Target, the twitching motility protein PilT from Persicobacter: MDRIFLDTNVVLDLLLKRKEFLTDAIRLFTLIEYKKIEAVVCPVTYTTASYFLSREKYQNQDELFTWLSILLKTAVVDGEIIQKALHSKFRDFEDSVQHQCAINEGCKVIITRNRKYFQHALLPVMLPKEYLASLEK

Starting nanobody, numbered sequentially along its chain: QVKLQESGGGLVQPGGSLRLSCASSVPLSDFARMGWYRQAPGKQRELVAGIYDDGDITYADSVKGRFTISRDDAKNTVFLQMNSLTTEDTAVYYCNAIDLGGTALQLYWGQGTQVTVSS

Here is the predicted structure of the unmutated complex.
């Protein structure tokens, strides 16, 4: 079973039903729920999702996050992860932290819509559509 | 307001059977997915069985062959038939539904029904 890392924006595509990306997000999430793949997220995914859902005046965030916590493994972020993130070539610090989480958790690939921001990644980086297509072969 | 109401829990001996029901205040066709989760004392809630709007069904490995999820659209009810129960099946069982009709994903939980497997 593949272990993959999900960039925060991929999770938001599902939660906020972002039209252009929703079909791929649903397909990916279905595989996670069927336990065909194991998905890891950074804790920042939850805090970022909470921010955007609050702007939409979403009710019952706790129930939604309970569900996400069942399906997704949450990476640990400690001082060592922060130090490694600070000493990387990543331009965006949040993406640097996510990258270190993916490495520390033994993820096979990072799934993101922002390939450019992960250009210094030490793991393969794929768009959701690319990853889903790779499973059909 | 969508409401999910579980029933059918109780005390049962190992090897016994129970049938859980989840009644919905809205048609089941409103949901993209319905499912059963369970939470044992001190453990995280886990997926037991799911049924999707395309007809796909999934089961946790620990319950495959013993549990069956089904739905009755006329009664707005989802069922979980639990056979060959063991003490490891002791948990609160929650009905769960996902609705994709709004501007953001909507998720609903029932309040849970206790299942206790004890000799």

All structures and binding effects described here are computed predictions, not measurements.

Round 1 changes the binder's Leu107, a CDR3 residue resting against target Leu64 and Trp67, to Pro. Is the variant predicted to bind less or more avidly than the starting design?

Result: Less avidly, so the substitution is dropped. No reliable pose emerges. Proline probably sacrifices hydrophobic packing and constrains the backbone.

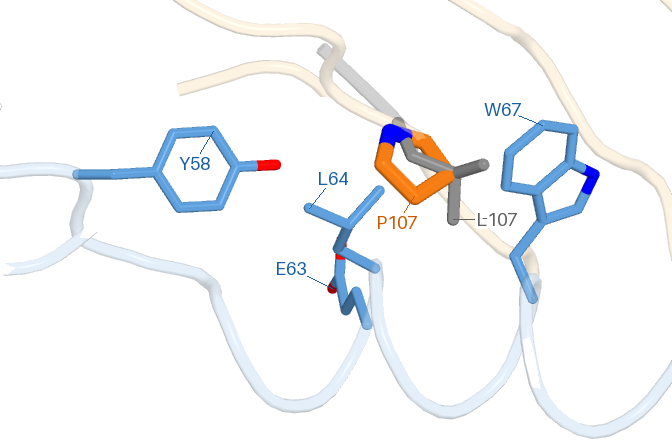
Leu107 to Pro, with the old side chain gray, the new one orange, and target residues, including Leu64 and Trp67, blue. These views use one predicted model apiece and draw its polar contacts as dashes; only those that persist from model to model count as bonds in the text.

Round 2 combines Asp56 to Glu, Thr58 to Gln and Leu105 to Asn. In CDR2, Asp56 and Thr58 touch target Tyr34, Asp56 with a hydrogen bond. In CDR3, Leu105 nestles against target Leu14, Leu15 and Trp67. Does the variant gain or lose predicted affinity?

Result: It loses affinity and is discarded. Its placement is uncertain, but polar asparagine plausibly suits that hydrophobic patch poorly.

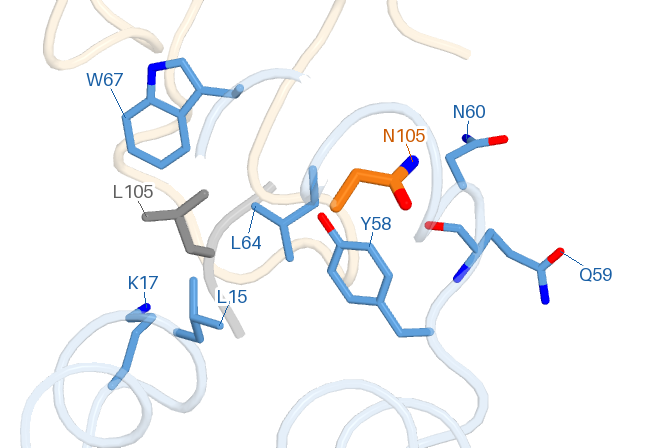
Leu105 to Asn, near target Leu15, Tyr58 and Trp67.

Round 3 makes Arg33 to Lys, Leu100 to Ile and Leu105 to Ile. CDR1's Arg33 forms a salt bridge with target Glu33. In CDR3, Leu100's backbone hydrogen-bonds to target Lys17, and Leu105 covers the hydrophobic patch. What do these substitutions do to modelled binding?

Result: They weaken it and are dropped. No dependable pose shows why, though even conservative substitutions alter reach and branching.

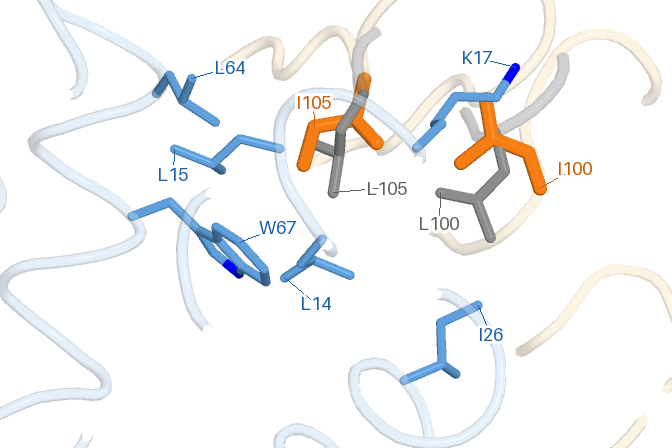
Leu105 to Ile and Leu100 to Ile, near target Leu15, Lys17 and Trp67.

Round 4 tries Arg33 to Tyr, Asp56 to Gly and Leu100 to Phe. The original residues bond to target Glu33, Tyr34 and Lys17, respectively. Is binding expected to be less or more avid?

Result: Less avid, and the starting design stays. The new contacts are uncertain, but tyrosine cannot supply arginine's salt bridge, which may contribute.

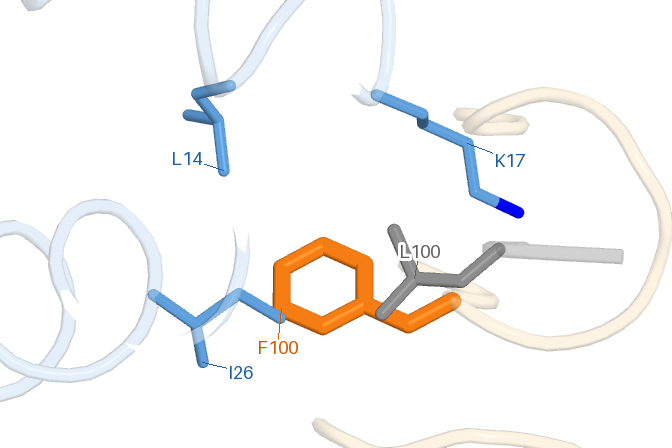
Leu100 to Phe, near target Leu14, Lys17 and Ile26.

Round 5 changes CDR3's Ile98, Thr103 and Leu107 each to Phe. Ile98 touches target Trp67, Thr103 grazes target Leu16 and Lys17, and Leu107 meets target Leu64 and Trp67. Is predicted affinity gained or lost?

Result: It is lost, and none is kept. The variant has no convincing pose. The added rings may crowd the interface.

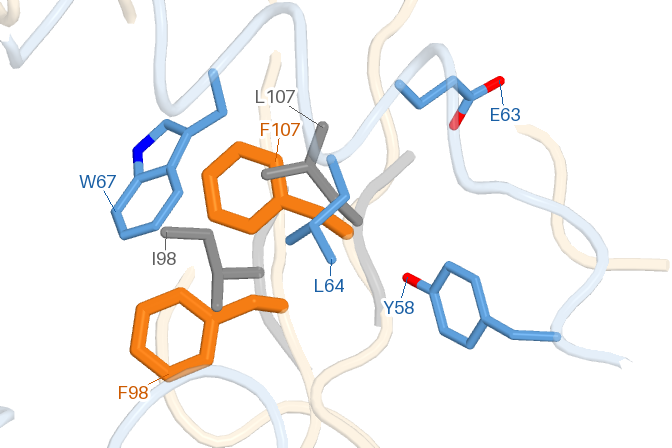
Leu107 to Phe and Ile98 to Phe, near target Leu64 and Trp67.

Round 6 changes only Ile98, which lies against target Trp67, to Ser. What does this do to computed binding?

Result: It weakens binding, so Ile98 stays. No reliable pose emerges, but small, polar serine probably gives up useful nonpolar contact.

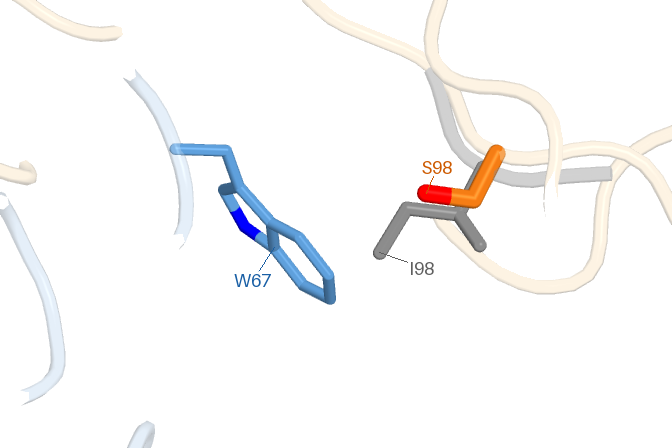
Ile98 to Ser, beside target Trp67.

Round 7 changes CDR2's Thr58, which leans on target Tyr34, to Ser. Is the variant predicted to bind less or more avidly?

Result: More avidly, and it becomes the best design so far. Ser58 still touches target Tyr34 and now hydrogen-bonds to it through both backbone and side chain. Removing threonine's methyl group may allow a closer fit.

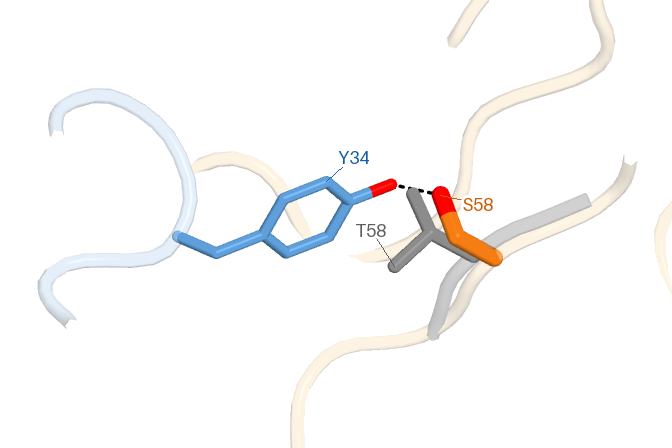
Thr58 to Ser, beside target Tyr34.

Round 8 pairs Tyr52 to Phe in CDR2 with Gly101 to Asp in CDR3. Tyr52 currently just brushes target Thr30 and Tyr34, while Gly101's backbone hydrogen-bonds to target Lys17. Does the variant gain or lose predicted affinity against the best design so far?

Result: It gains affinity, and both substitutions carry forward. Phe52 settles against target Ile26, Arg27 and Thr30, and Asp101 keeps the backbone bond. Binder Asp54 and Asp56 gain salt bridges to target Arg27, and binder Arg33 hydrogen-bonds to target Thr30. Binder Tyr37 loses its bond to target Trp67, Ile98 its packing there, and Leu100 its bond to target Lys17. Shedding the hydroxyl may seat CDR2 better, though neither substitution is tested alone.

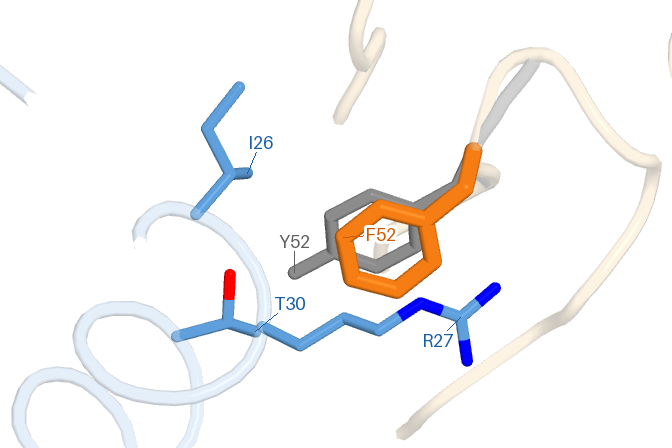
Tyr52 to Phe, near target Ile26, Arg27 and Thr30.

Round 9 makes Tyr59 to Ile in CDR2 and Gln106 to Ile in CDR3. Tyr59 skims target Tyr34 and Lys36, and Gln106 grazes target Tyr58. What happens to modelled binding?

Result: Nothing notable; binding holds steady, and neither is adopted. Ile59 only brushes target Tyr34, as Ile106 does target Tyr58, so these side chains probably contribute little.

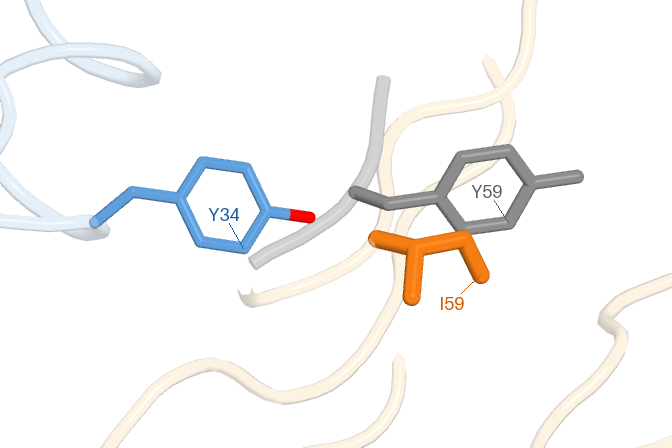
Tyr59 to Ile, beside target Tyr34.

Round 10 tries Arg33 to Asn and Asp56 to Trp. Arg33 bonds to target Thr30 and Glu33, while Asp56 pairs with target Arg27. Is binding expected to be less or more avid?

Result: Far less avid, so both are dropped. No trustworthy pose emerges. Each substitution removes a charge that complements the target, a likely cost.

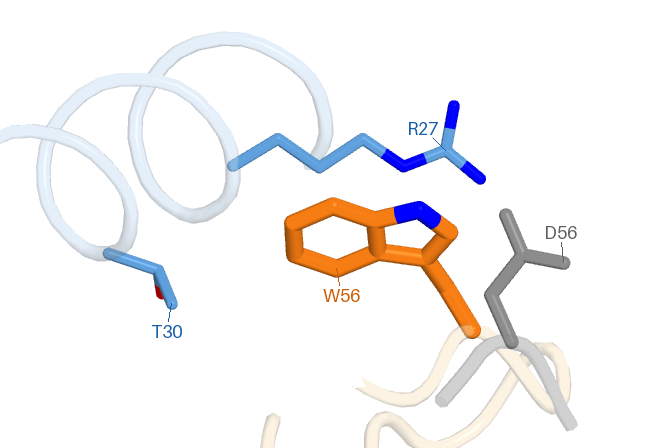
Asp56 to Trp, near target Arg27 and Thr30.

Round 11 alters CDR3 with Asp99 to Gly, Thr103 to Asn and Ala104 to Val. Asp99 forms a salt bridge with target Lys17, and Thr103 hydrogen-bonds to target Glu56. Ala104 touches target Tyr58, and its backbone bonds to target Lys17. Is predicted affinity gained or lost?

Result: It is gained, and all three carry forward. Val104 fits against target Leu53, Glu56 and Tyr58, while Asn103 preserves the bond to target Glu56. Target Lys17 trades the salt bridge and the bond from binder position 104 for backbone bonds with Gly99, Leu100 and Gly102. Binder Leu105 loses its backbone bond to target Tyr58. Broader packing and a more pliable loop may outweigh the losses.

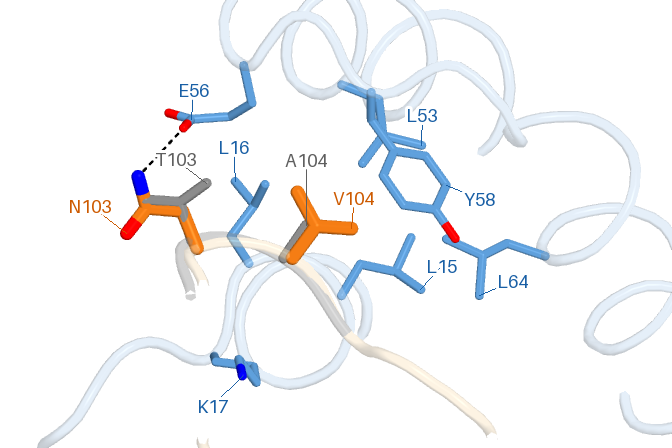
Ala104 to Val and Thr103 to Asn, near target Leu53, Glu56 and Tyr58.

Round 12 combines Ala32 to Tyr in CDR1 with Ile98 to Leu and Leu100 to Ser. Ala32 scarcely reaches target Ile26, Ile98 now rests on it, and Leu100's backbone bonds to target Lys17. What does this do to computed binding?

Result: It strengthens binding, and all three are kept. Tyr32 spreads across target Lys17, Leu22 and Ile26, Leu98 only grazes Ile26, and Ser100 retains the backbone bond. The ring plausibly fills space that alanine leaves empty, though its contribution is not isolated.

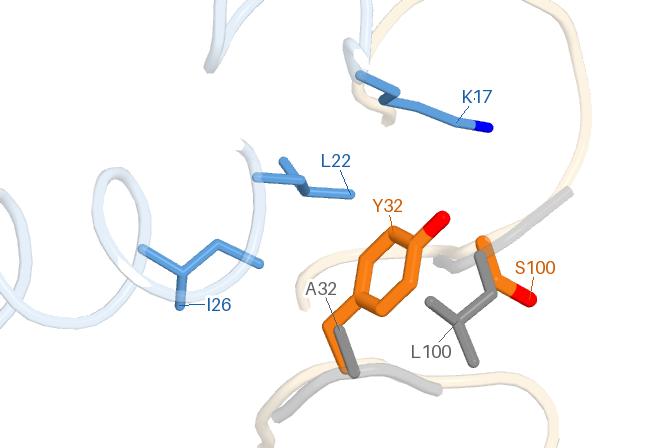
Ala32 to Tyr and Leu100 to Ser, near target Lys17, Leu22 and Ile26.

Round 13 makes Phe52 to Tyr and Asp56 to Asn. Phe52 lies against target Ile26, Arg27 and Thr30, and Asp56 forms a salt bridge with that arginine. Is the variant predicted to bind less or more avidly than the best design so far?

Result: Far less avidly, and it is discarded. Tyr52 shifts to target Thr30 and Tyr34, and Asn56 makes no lasting contact. Binder Arg33, Asp54 and Ser58 lose bonds to target Thr30, Arg27 and Tyr34, respectively. The added hydroxyl and missing charge may together unseat CDR2, and new contacts with target Glu63 and Trp67 apparently cannot compensate.

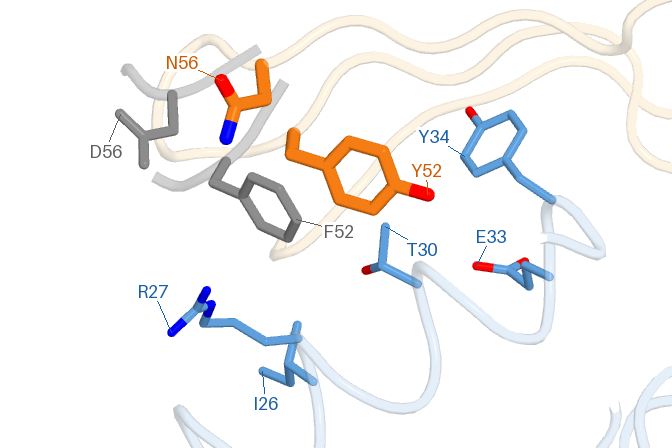
Phe52 to Tyr and Asp56 to Asn, near target Arg27, Thr30 and Tyr34.

Round 14 tries Leu98 to Gln, Gly99 to Pro and Asn103 to Arg. Leu98 and Gly99 lightly touch target Ile26 and Lys17, respectively, and Asn103 hydrogen-bonds to target Glu56. Does the variant gain or lose predicted affinity?

Result: It loses a great deal and is set aside. Its pose is unresolved. Although arginine could pair with glutamate, proline may distort the loop around target Lys17.

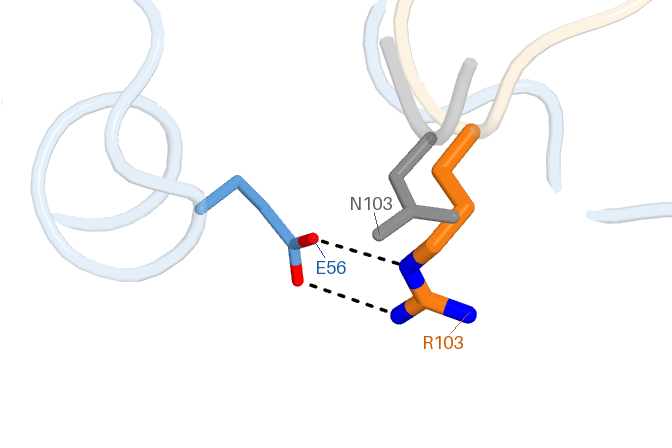
Asn103 to Arg, beside target Glu56.

Round 15 combines Tyr32 to Phe, Ser58 to Arg and Leu105 to Asn. Tyr32 covers target Lys17, Leu22 and Ile26, Ser58 bonds to target Tyr34, and Leu105 contacts target Leu14, Leu15 and Trp67. What happens to modelled binding?

Result: It weakens sharply, and none is kept. Phe32 touches only target Ile26, and Arg58 lacks serine's side-chain bond. Asn105 bonds to the target backbone at Leu14 and Leu15 and touches Lys17, but gives up leucine's hydrophobic packing. Binder Leu107 and Trp109 gain contacts, while target Arg27 loses binder Phe52 and Asp54, and target Thr30 its bond to binder Arg33. Several losses probably add up.

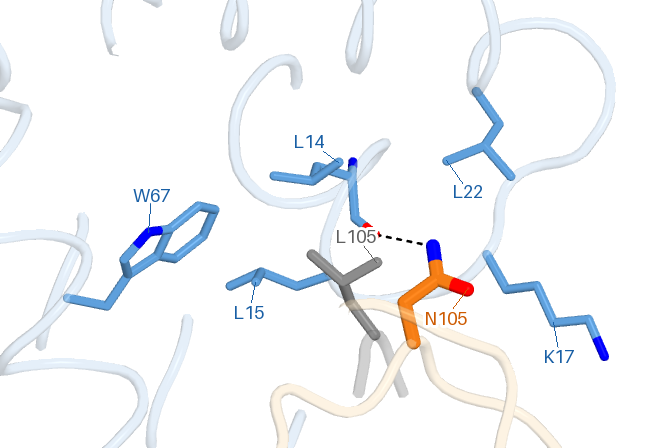
Leu105 to Asn, near target Leu14, Leu15 and Trp67.

The best design overall comes from round 12 and is predicted to bind far better than the start: QVKLQESGGGLVQPGGSLRLSCASSVPLSDFYRMGWYRQAPGKQRELVAGIFDDGDISYADSVKGRFTISRDDAKNTVFLQMNSLTTEDTAVYYCNALGSDGNVLQLYWGQGTQVTVSS

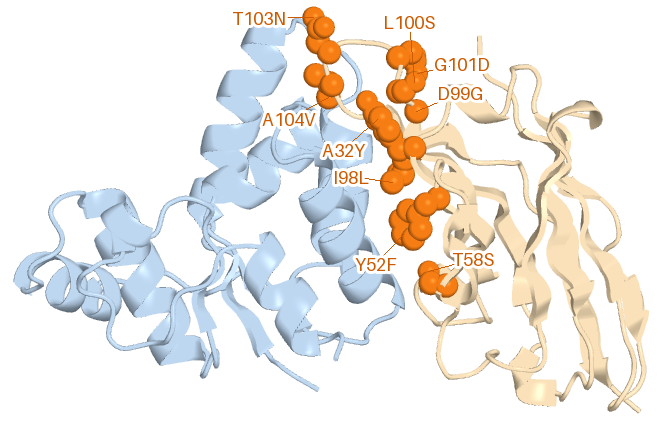
The final complex, with the target pale blue, the binder pale orange and side chains that differ from the start as orange spheres.

The predictions favor nonpolar packing flanked by matched charges. For packing, they favor binder Tyr32 over target Leu22 and Ile26, Phe52 against target Ile26, Arg27 and Thr30, Val104 against target Leu53 and Tyr58, and leucines at 105 and 107 around target Trp67. For charge, they favor binder Arg33 opposite target Glu33, Asp54 and Asp56 opposite target Arg27, and framework Asp61 opposite target Lys36. A small hydroxyl side chain at binder position 58 suits target Tyr34, while the binder's backbone from 100 to 102 holds target Lys17 and Asn103 bonds to target Glu56.

The predictions disfavor proline in CDR3, polar residues at binder positions 98 and 105, added bulk at 58, and loss of charge at 33 or 56. Only Thr58 to Ser, Ile98 to Ser and Leu107 to Pro are tested alone, so the other preferences are inferred from grouped substitutions and modelled contacts.